Mutating a minibinder against a GNAT family acetyltransferase

Our target was an acetyltransferase (GNAT) family protein from Pseudomonadaceae.

Target sequence: MTVVYRQAGLADLEVLTGFNAGLQRDQGSPQPLAEAALRQRLADWLSKGDYQAILAERDGRPVGYALYRLEDERIFLRHLYVVPGARRQGLGRAFYRHLQDEVWPAGWPVQLNVLAANSRGQAFWAAMGFETYCLTLRQAR

Starting binder sequence: MSFERFKRLLDEAAAASPGTPRLLFLHARDYIERRGLRGYSPEEIAEVFRRFFSPRRRRRHRRALERILRA

This is the structural model for those sequences.
Amino acid sequence: MTVVYRQAGLADLEVLTGFNAGLQRDQGSPQPLAEAALRQRLADWLSKGDYQAILAERDGRPVGYALYRLEDERIFLRHLYVVPGARRQGLGRAFYRHLQDEVWPAGWPVQLNVLAANSRGQAFWAAMGFETYCLTLRQAR
Amino acid sequence: MSFERFKRLLDEAAAASPGTPRLLFLHARDYIERRGLRGYSPEEIAEVFRRFFSPRRRRRHRRALERILRA
């Protein structure tokens, strides 16, 4: 039952797009993008080299992904997603620990955004020790 | 050792490392490049090295880091 992590690229775009669509559904995005738009954005991010993508695999099957970039002495984690069947097995926490332990510079702050409507995600990251850094506010017109 | 040599050794370590740990070496190399770090500066090189490679990481990656660790 070993989870293996590997760098993902444009060859993995279809898998990553499917996971991104799942993430978008699970977090309750107020303005969801169509799948084609999600695919194009991922392709752009990966081809420009701005972001790194990592797949988590179990028994040779993708079960989650992470998308991040290193900024000036901080790490921005844009996406972390695991399939519903793997969440109750602690894969989300294990994936994050893998990034911290094996991939990211030691001791750099990690920053991420969680939608206000995504209470499950908020609880997950609070349990991981994250605290609110700032709030993004918007006025509907 | 110079930052130019440090970058080359990090590239060699990345090339020799399968899997996601390769990214650690490339992130260190990219950090040096983005910060414009150059020339002979053993104290600054040691600082950068410590930022990316904890003692546990040095033990885990000893073979890949061998030439860097000699410095």
């Amino acid at each position: 039952m070993t989870v293996v992590y590997r760098q993902a690229g444009l060859a993995d775009l279809e898998v990553l797009t499917g996971f991104n669509a799942g993430l978008q559904r699970d977090q309750g995005s107020p303005q969801p993008l169509a799948e084609a738009a999600l695919r194009q954005r991922l392709a752009d991010w990966l081809s420009k080299g701005d972001y790194q993508a990592i797949l988590a695999e179990r028994d040779g099957r993708p079960v989650g992904y992470a998308l991040y970039r290193l900024e000036d002495e901080r790490i921005f984690l844009r996406h972390l997603y695991v399939v519903p069947g793997a969440r109750r097995q602690g894969l989300g926490r294990a994936f994050y620990r893998h990034l911290q332990d094996e991939v990211w510079p030691a001791g750099w702050p990690v920053q991420l955004n969680v939608l206000a409507a995504n209470s499950r995600g908020q609880a997950f990251w609070a349990a991981m020790g994250f605290e609110t850094y700032c709030l993004t506010l918007r006025q509907a017109r | 050792m110079s930052f130019e040599r440090f970058k080359r050794l990090l590239d060699e370590a990345a090339a020799a490392s399968p899997g996601t740990p390769r990214l650690l070496f490339l992130h260190a190399r990219d950090y040096i490049e983005r910060r414009g770090l150059r020339g002979y500066s053993p104290e600054e090189i040691a600082e950068v090295f410590r930022r990316f490679f904890s003692p546990r990481r040095r033990r885990r990656h000893r073979r890949a880091l061998e030439r860097i660790l000699r410095a």

Nothing here was measured at the bench; every structure and every change in binding is a model's prediction.

We began with R57Q, which yielded a binder predicted to grip the target about as firmly as the starting design. In the binder's fourth helix, Arg57 had hydrogen-bonded to the backbone of target Gln100, Asp101 and Trp104. The shorter glutamine reached only Asp101. Elsewhere, binder Leu24 gained packing against target Trp104, while binder Leu23 and Tyr31 lost theirs against target Ile54 and Trp108, respectively. These shifts apparently amounted to little, and the starting design remained the current lead.

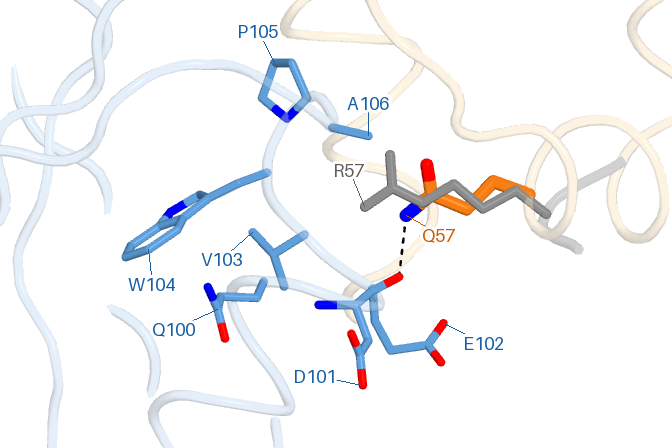
R57Q, with the old side chain in gray, the new one in orange, and target residues including Gln100, Asp101 and Trp104 in blue. Only one of the repeated predictions is pictured each time, with dashes for its possible hydrogen bonds; only those that persist from model to model count as bonds in the text.

With P21A, predicted binding persisted essentially unchanged. Pro21, in the binder's second helix, only grazed target Glu102, and alanine did the same. The proline ring seemed dispensable in this design, but removing it brought no benefit, so it stayed.

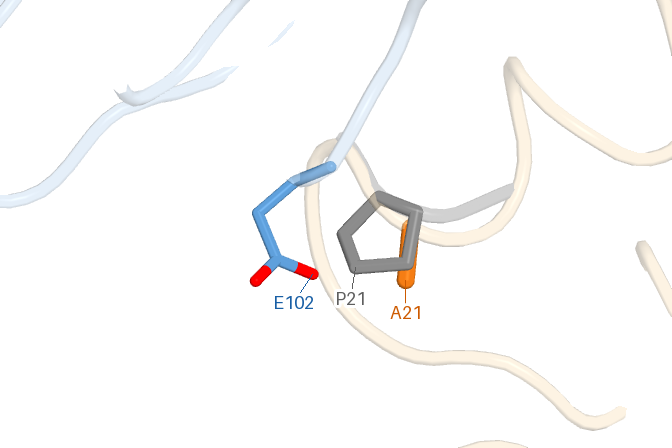
P21A beside target Glu102.

When R51M was set against the current lead, the predicted advantage went to the variant. Arg51, in the binder's third helix, had formed a salt bridge with target Glu73 and a backbone-to-backbone hydrogen bond with target Ala106. Methionine gave up the salt bridge, kept the backbone bond and settled against target Trp108. A flexible, nonpolar side chain on an indole ring was probably worth more here than a charge pair competing with water. This variant became the current lead.

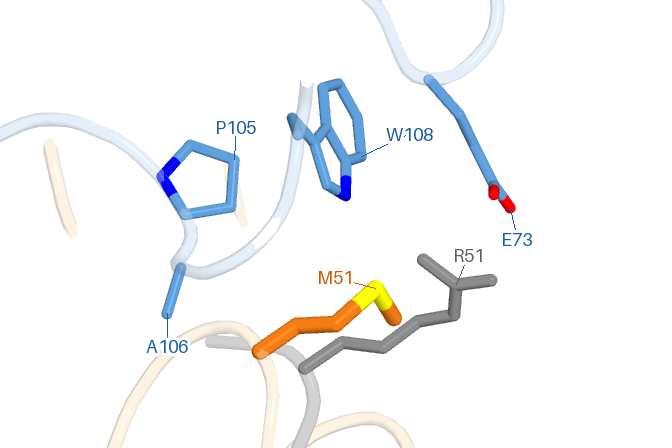
R51M with target Glu73, Ala106 and Trp108.

We looked next at F52Y, and the prediction was reduced binding. Phe52, in the binder's third helix, rested against target Pro105, and so did tyrosine, while binder His27 gained a contact with target Gln52. The contacts alone did not explain the loss, though the added hydroxyl may have been poorly suited to nonpolar surroundings. The mutation was dropped.

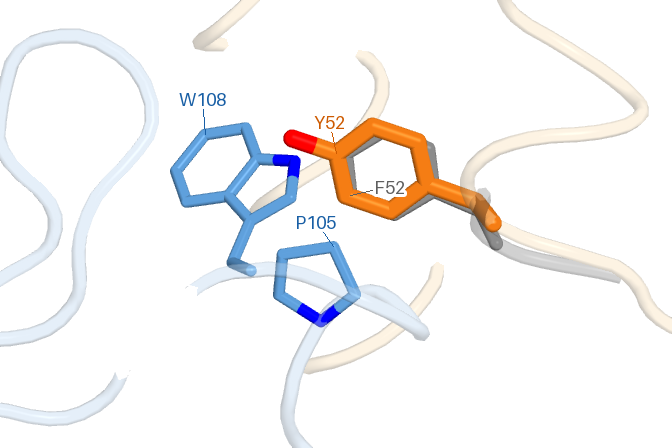
F52Y near target Pro105 and Trp108.

For the binder carrying Y31P, association was predicted to be strongly disfavored relative to the current lead. Tyr31, in the binder's second helix, had hydrogen-bonded to target Glu73 and lain against both that residue and target Trp108. The proline variant could not be placed reliably on the target. Proline lacks the aromatic ring and hydroxyl, and it tends to break helices, so either lost contacts or a distorted backbone could have been responsible.

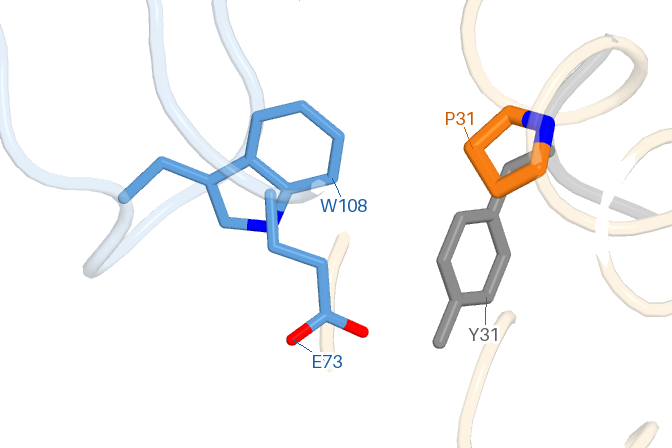
Y31P with target Glu73 and Trp108.

Introducing H27W into the current lead sharply decreased its predicted affinity. His27, one turn earlier on the same binder helix, had hydrogen-bonded to target Tyr68 and nestled against target Tyr68 and Leu70. With tryptophan, no dependable bound arrangement emerged. Its double ring may simply have been too large for the site.

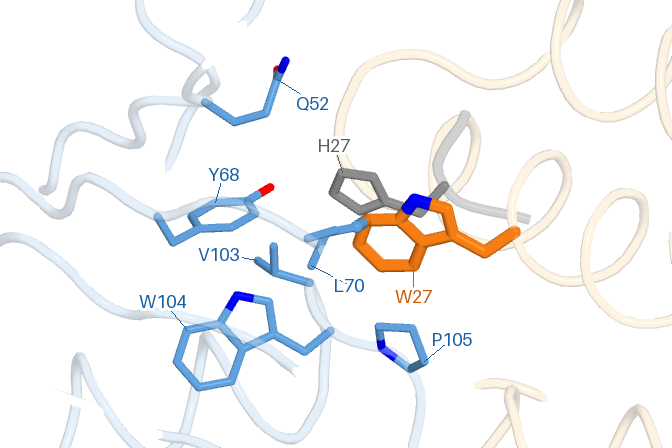
H27W among target residues including Gln52, Tyr68 and Leu70.

H27V yielded a binder expected to hold the target far less firmly than the current lead did. Its position on the target was uncertain, leaving no new contacts to read. Valine cannot make histidine's hydrogen bond to target Tyr68, and its short, branched shape is probably a poor substitute for a flat ring beside target Leu70.

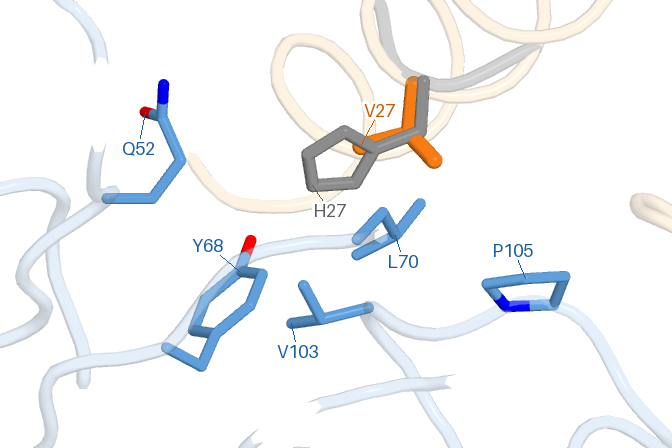
H27V laid onto the earlier design's pose, with target Gln52, Tyr68 and Leu70.

For R34N, computed binding stayed about where it was. Arg34, in the binder's second helix, had only brushed target Leu70 and Glu71, and asparagine made no lasting contact. There was apparently little to lose at this edge of the interface, and the current lead was retained.

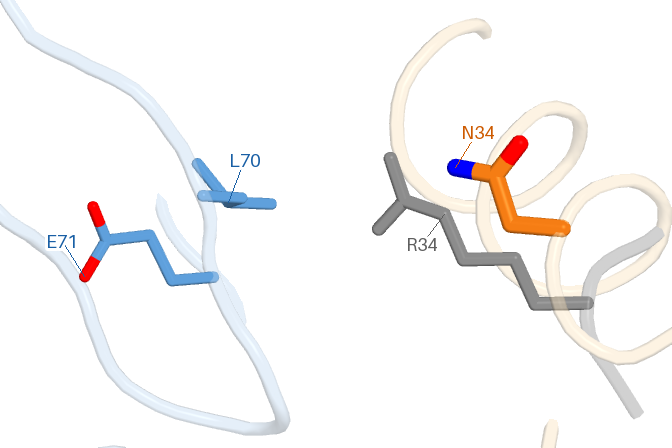
R34N near target Leu70 and Glu71.

Between H27L and the current lead, the prediction favored the lead by a wide margin. Leucine suits helices and offers nonpolar bulk, but it cannot hydrogen-bond to target Tyr68, and the variant found no convincing placement. Together with tryptophan and valine, this suggested that binder position 27 needed histidine's combination of a compact ring and a well-placed polar nitrogen.

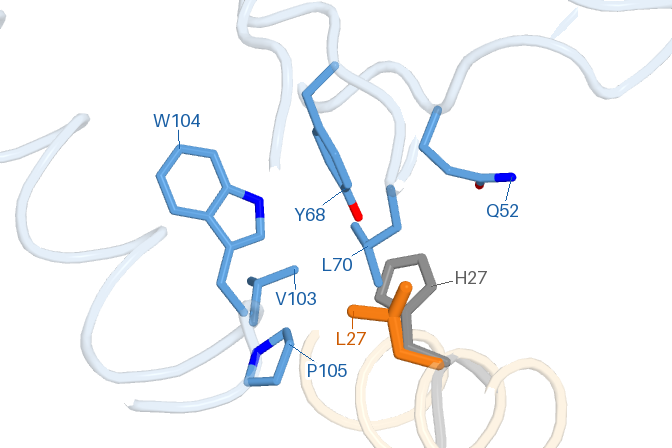
H27L overlaid on the earlier design's pose, with target Tyr68, Leu70 and Val103.

We turned to L23S, where the predicted call was much weaker binding. Leu23, in the binder's second helix, had fitted against target Gln7, Gln52, Ile54 and Val103. With serine, the complex was poorly defined. A small polar side chain would likely leave the nonpolar surfaces of target Ile54 and Val103 uncovered, and the leucine stayed.

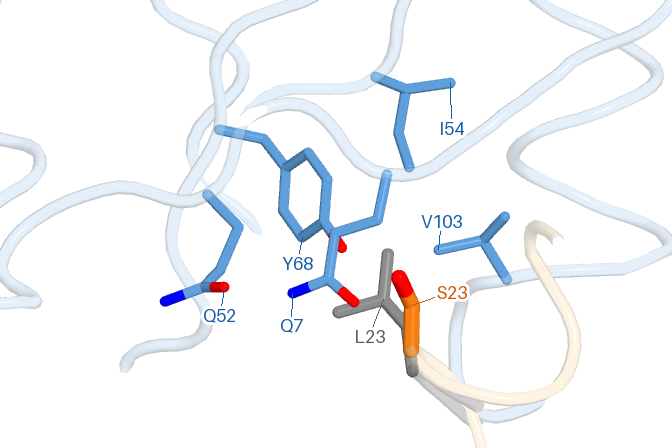
L23S with target Gln7, Gln52, Ile54 and Val103.

For the binder carrying F52W, modelled association was favored over the current lead. Where binder Phe52 had rested only on target Pro105, tryptophan spanned target Leu70, Pro105 and Trp108. Binder Tyr31 lost its packing against target Glu73, and binder Met51 its backbone bond to target Ala106, but the wider nonpolar coverage apparently outweighed both. Tyrosine had added only a polar tip, whereas tryptophan added ring surface. The current lead now carried R51M and F52W.

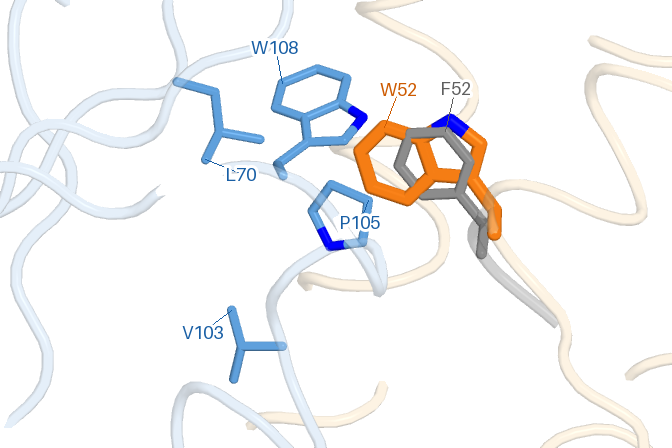
F52W with target Leu70, Pro105 and Trp108.

Introducing L24Y greatly lowered predicted affinity. In the current lead, Leu24 of the binder's second helix made only glancing contact with target Glu102 and Val103, yet the tyrosine variant had no trustworthy bound structure. Light contact need not mean spare room, and a long, rigid ring may have crowded this stretch of the target.

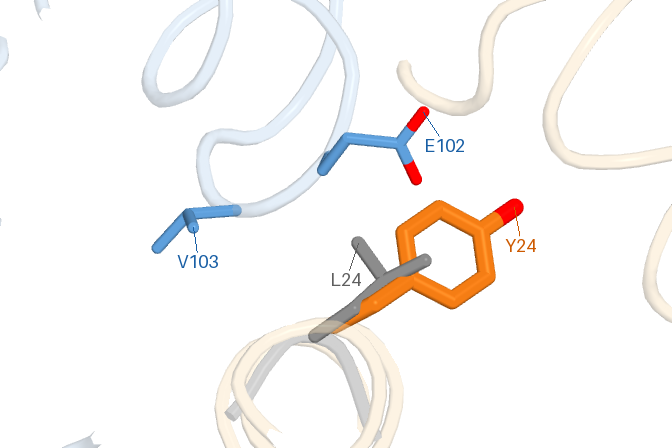
L24Y beside target Glu102 and Val103.

R22W gave a binder predicted to grip far more loosely than the current lead. Arg22, also in the binder's second helix, had merely skimmed target Gln7, and with tryptophan the binder's placement became unreliable. So slight a contact did not explain so large a loss.

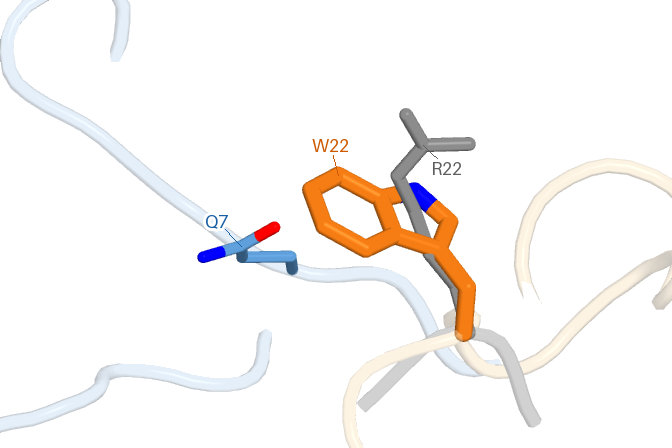
R22W next to target Gln7.

With L23W, predicted binding deteriorated severely. Binder Leu23 had still been tucked among target Gln7, Gln52, Ile54 and Val103, and tryptophan produced no clear alternative fit. Since both a small polar residue and a large aromatic one had fared badly, this site seemed to call for a nonpolar side chain of about leucine's size.

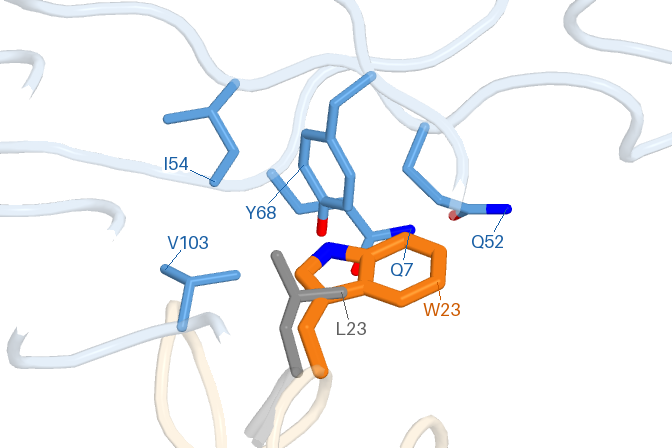
L23W among target Gln7, Gln52, Ile54 and Val103.

Comparing G19F with the current lead gave the lead a large predicted advantage. Gly19, in the loop before the binder's second helix, lay just within reach of target Tyr5, and the phenylalanine variant could not be positioned with any certainty. The contacts offered little explanation, though the loop may have depended on glycine's small size or backbone freedom.

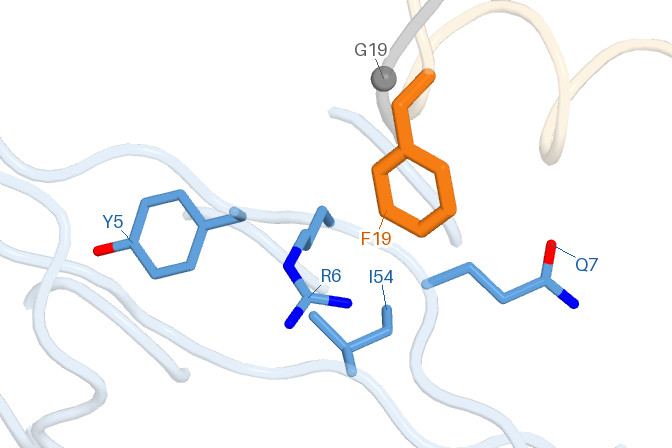
G19F with target Tyr5, Arg6, Gln7 and Ile54.

We then looked at R57Q on top of R51M and F52W, and the prediction was enhanced binding. This time, binder Gln57 kept the hydrogen bonds that arginine had made to the backbone of target Gln100, Asp101 and Trp104. Binder Met51 and Trp52 gained backbone-to-backbone bonds with target Gly107 and Ala106, respectively, and binder Leu24 closed onto target Val103, although binder Leu23 lost target Ile54. The shorter, neutral side chain may have let this binder sit more snugly along the target loop. A mutation that had made little difference in the starting design thus joined the current lead.

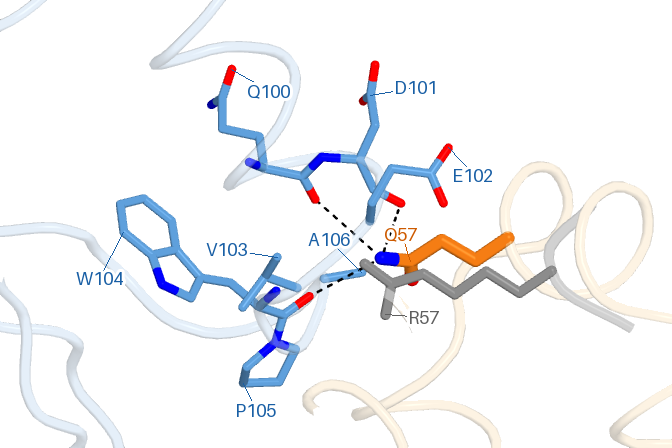
R57Q with target Gln100, Asp101, Trp104 and Ala106.

For the binder carrying L24S, computed association was heavily disfavored relative to that new lead. Binder Leu24 by now lay against target Val103 and Trp104, and serine left the binding mode unresolved. It was probably too small and polar to cover those hydrophobic residues.

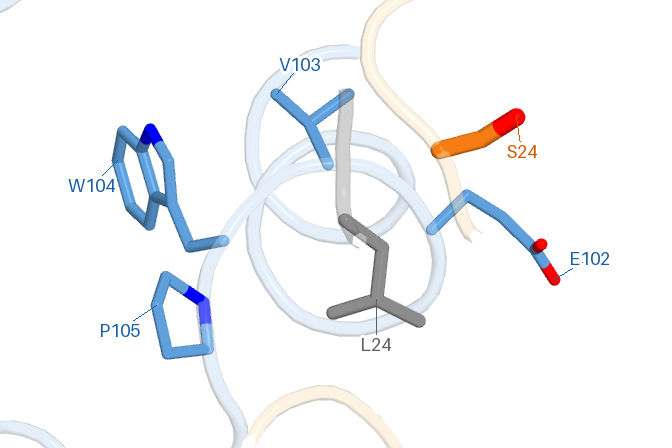
L24S near target Val103 and Trp104.

Introducing P21T decreased predicted affinity steeply. Binder Pro21 had come to pack against target Glu102, which threonine only grazed, while binder Leu23 regained target Ile54. Those modest shifts hardly accounted for the size of the drop. Threonine's branching may have disturbed the beginning of the helix, but the tolerated alanine had been tried in a different background, so the two were not directly comparable.

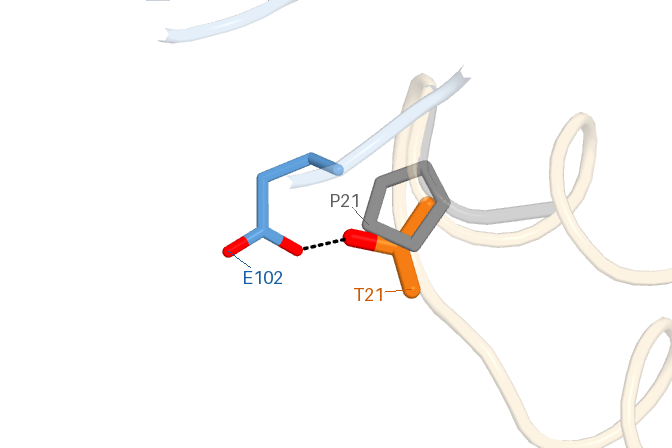
P21T beside target Glu102.

L24F yielded a binder predicted to grip much less firmly than the current lead. In place of binder Leu24's fit against target Val103 and Trp104, there was no credible bound arrangement. Phenylalanine is nonpolar too, so alongside tyrosine and serine it suggested that size and shape mattered here as well as hydrophobicity.

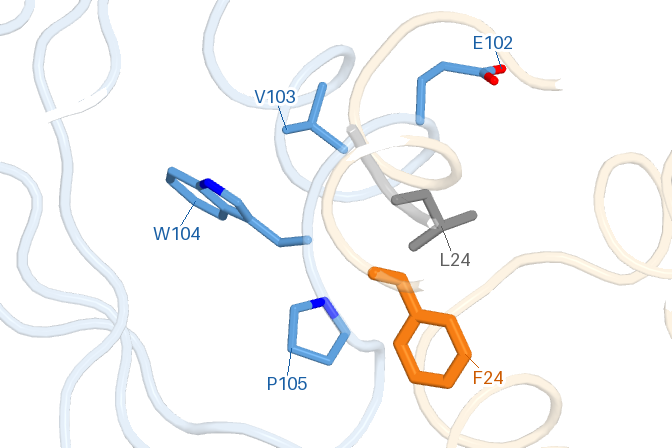
L24F laid onto the earlier design's pose, with target Glu102, Val103 and Trp104.

The best design overall carried R51M, F52W and R57Q. It was predicted to bind far better than the starting design, with a well-defined modelled interface.

Final binder sequence: MSFERFKRLLDEAAAASPGTPRLLFLHARDYIERRGLRGYSPEEIAEVFRMWFSPRQRRRHRRALERILRA

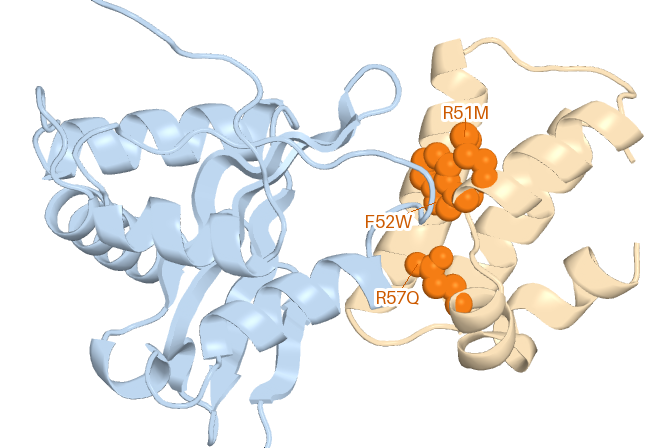
The whole final complex, with the target in pale blue, the binder in pale orange, and side chains that differ from the start as orange spheres.

So what did this target want from a binder? Along the binder's second helix, the predictions favored medium-sized aliphatic side chains at positions 23 and 24, both leucines meeting target Val103. They favored histidine at 27, bonding to target Tyr68, and tyrosine at 31, bridging target Glu73 and Trp108, though only proline was tried in its place. Binder Thr20 also hydrogen-bonded to target His98, and binder Arg35 and Arg60 formed salt bridges with target Glu73 and Glu102, respectively, but no variant tested those positions.

The predicted gains came around the target loop from Trp104 to Trp108. There the favored binder had a flexible nonpolar methionine at 51, a broad tryptophan ring at 52 and, with those in place, a neutral glutamine at 57 bonding to the target backbone. The predictions argued against shrinking either leucine to serine or making it aromatic, replacing the histidine, and giving the binder bulky rings at 19 or 22, threonine at 21, proline at 31 or tyrosine at 52.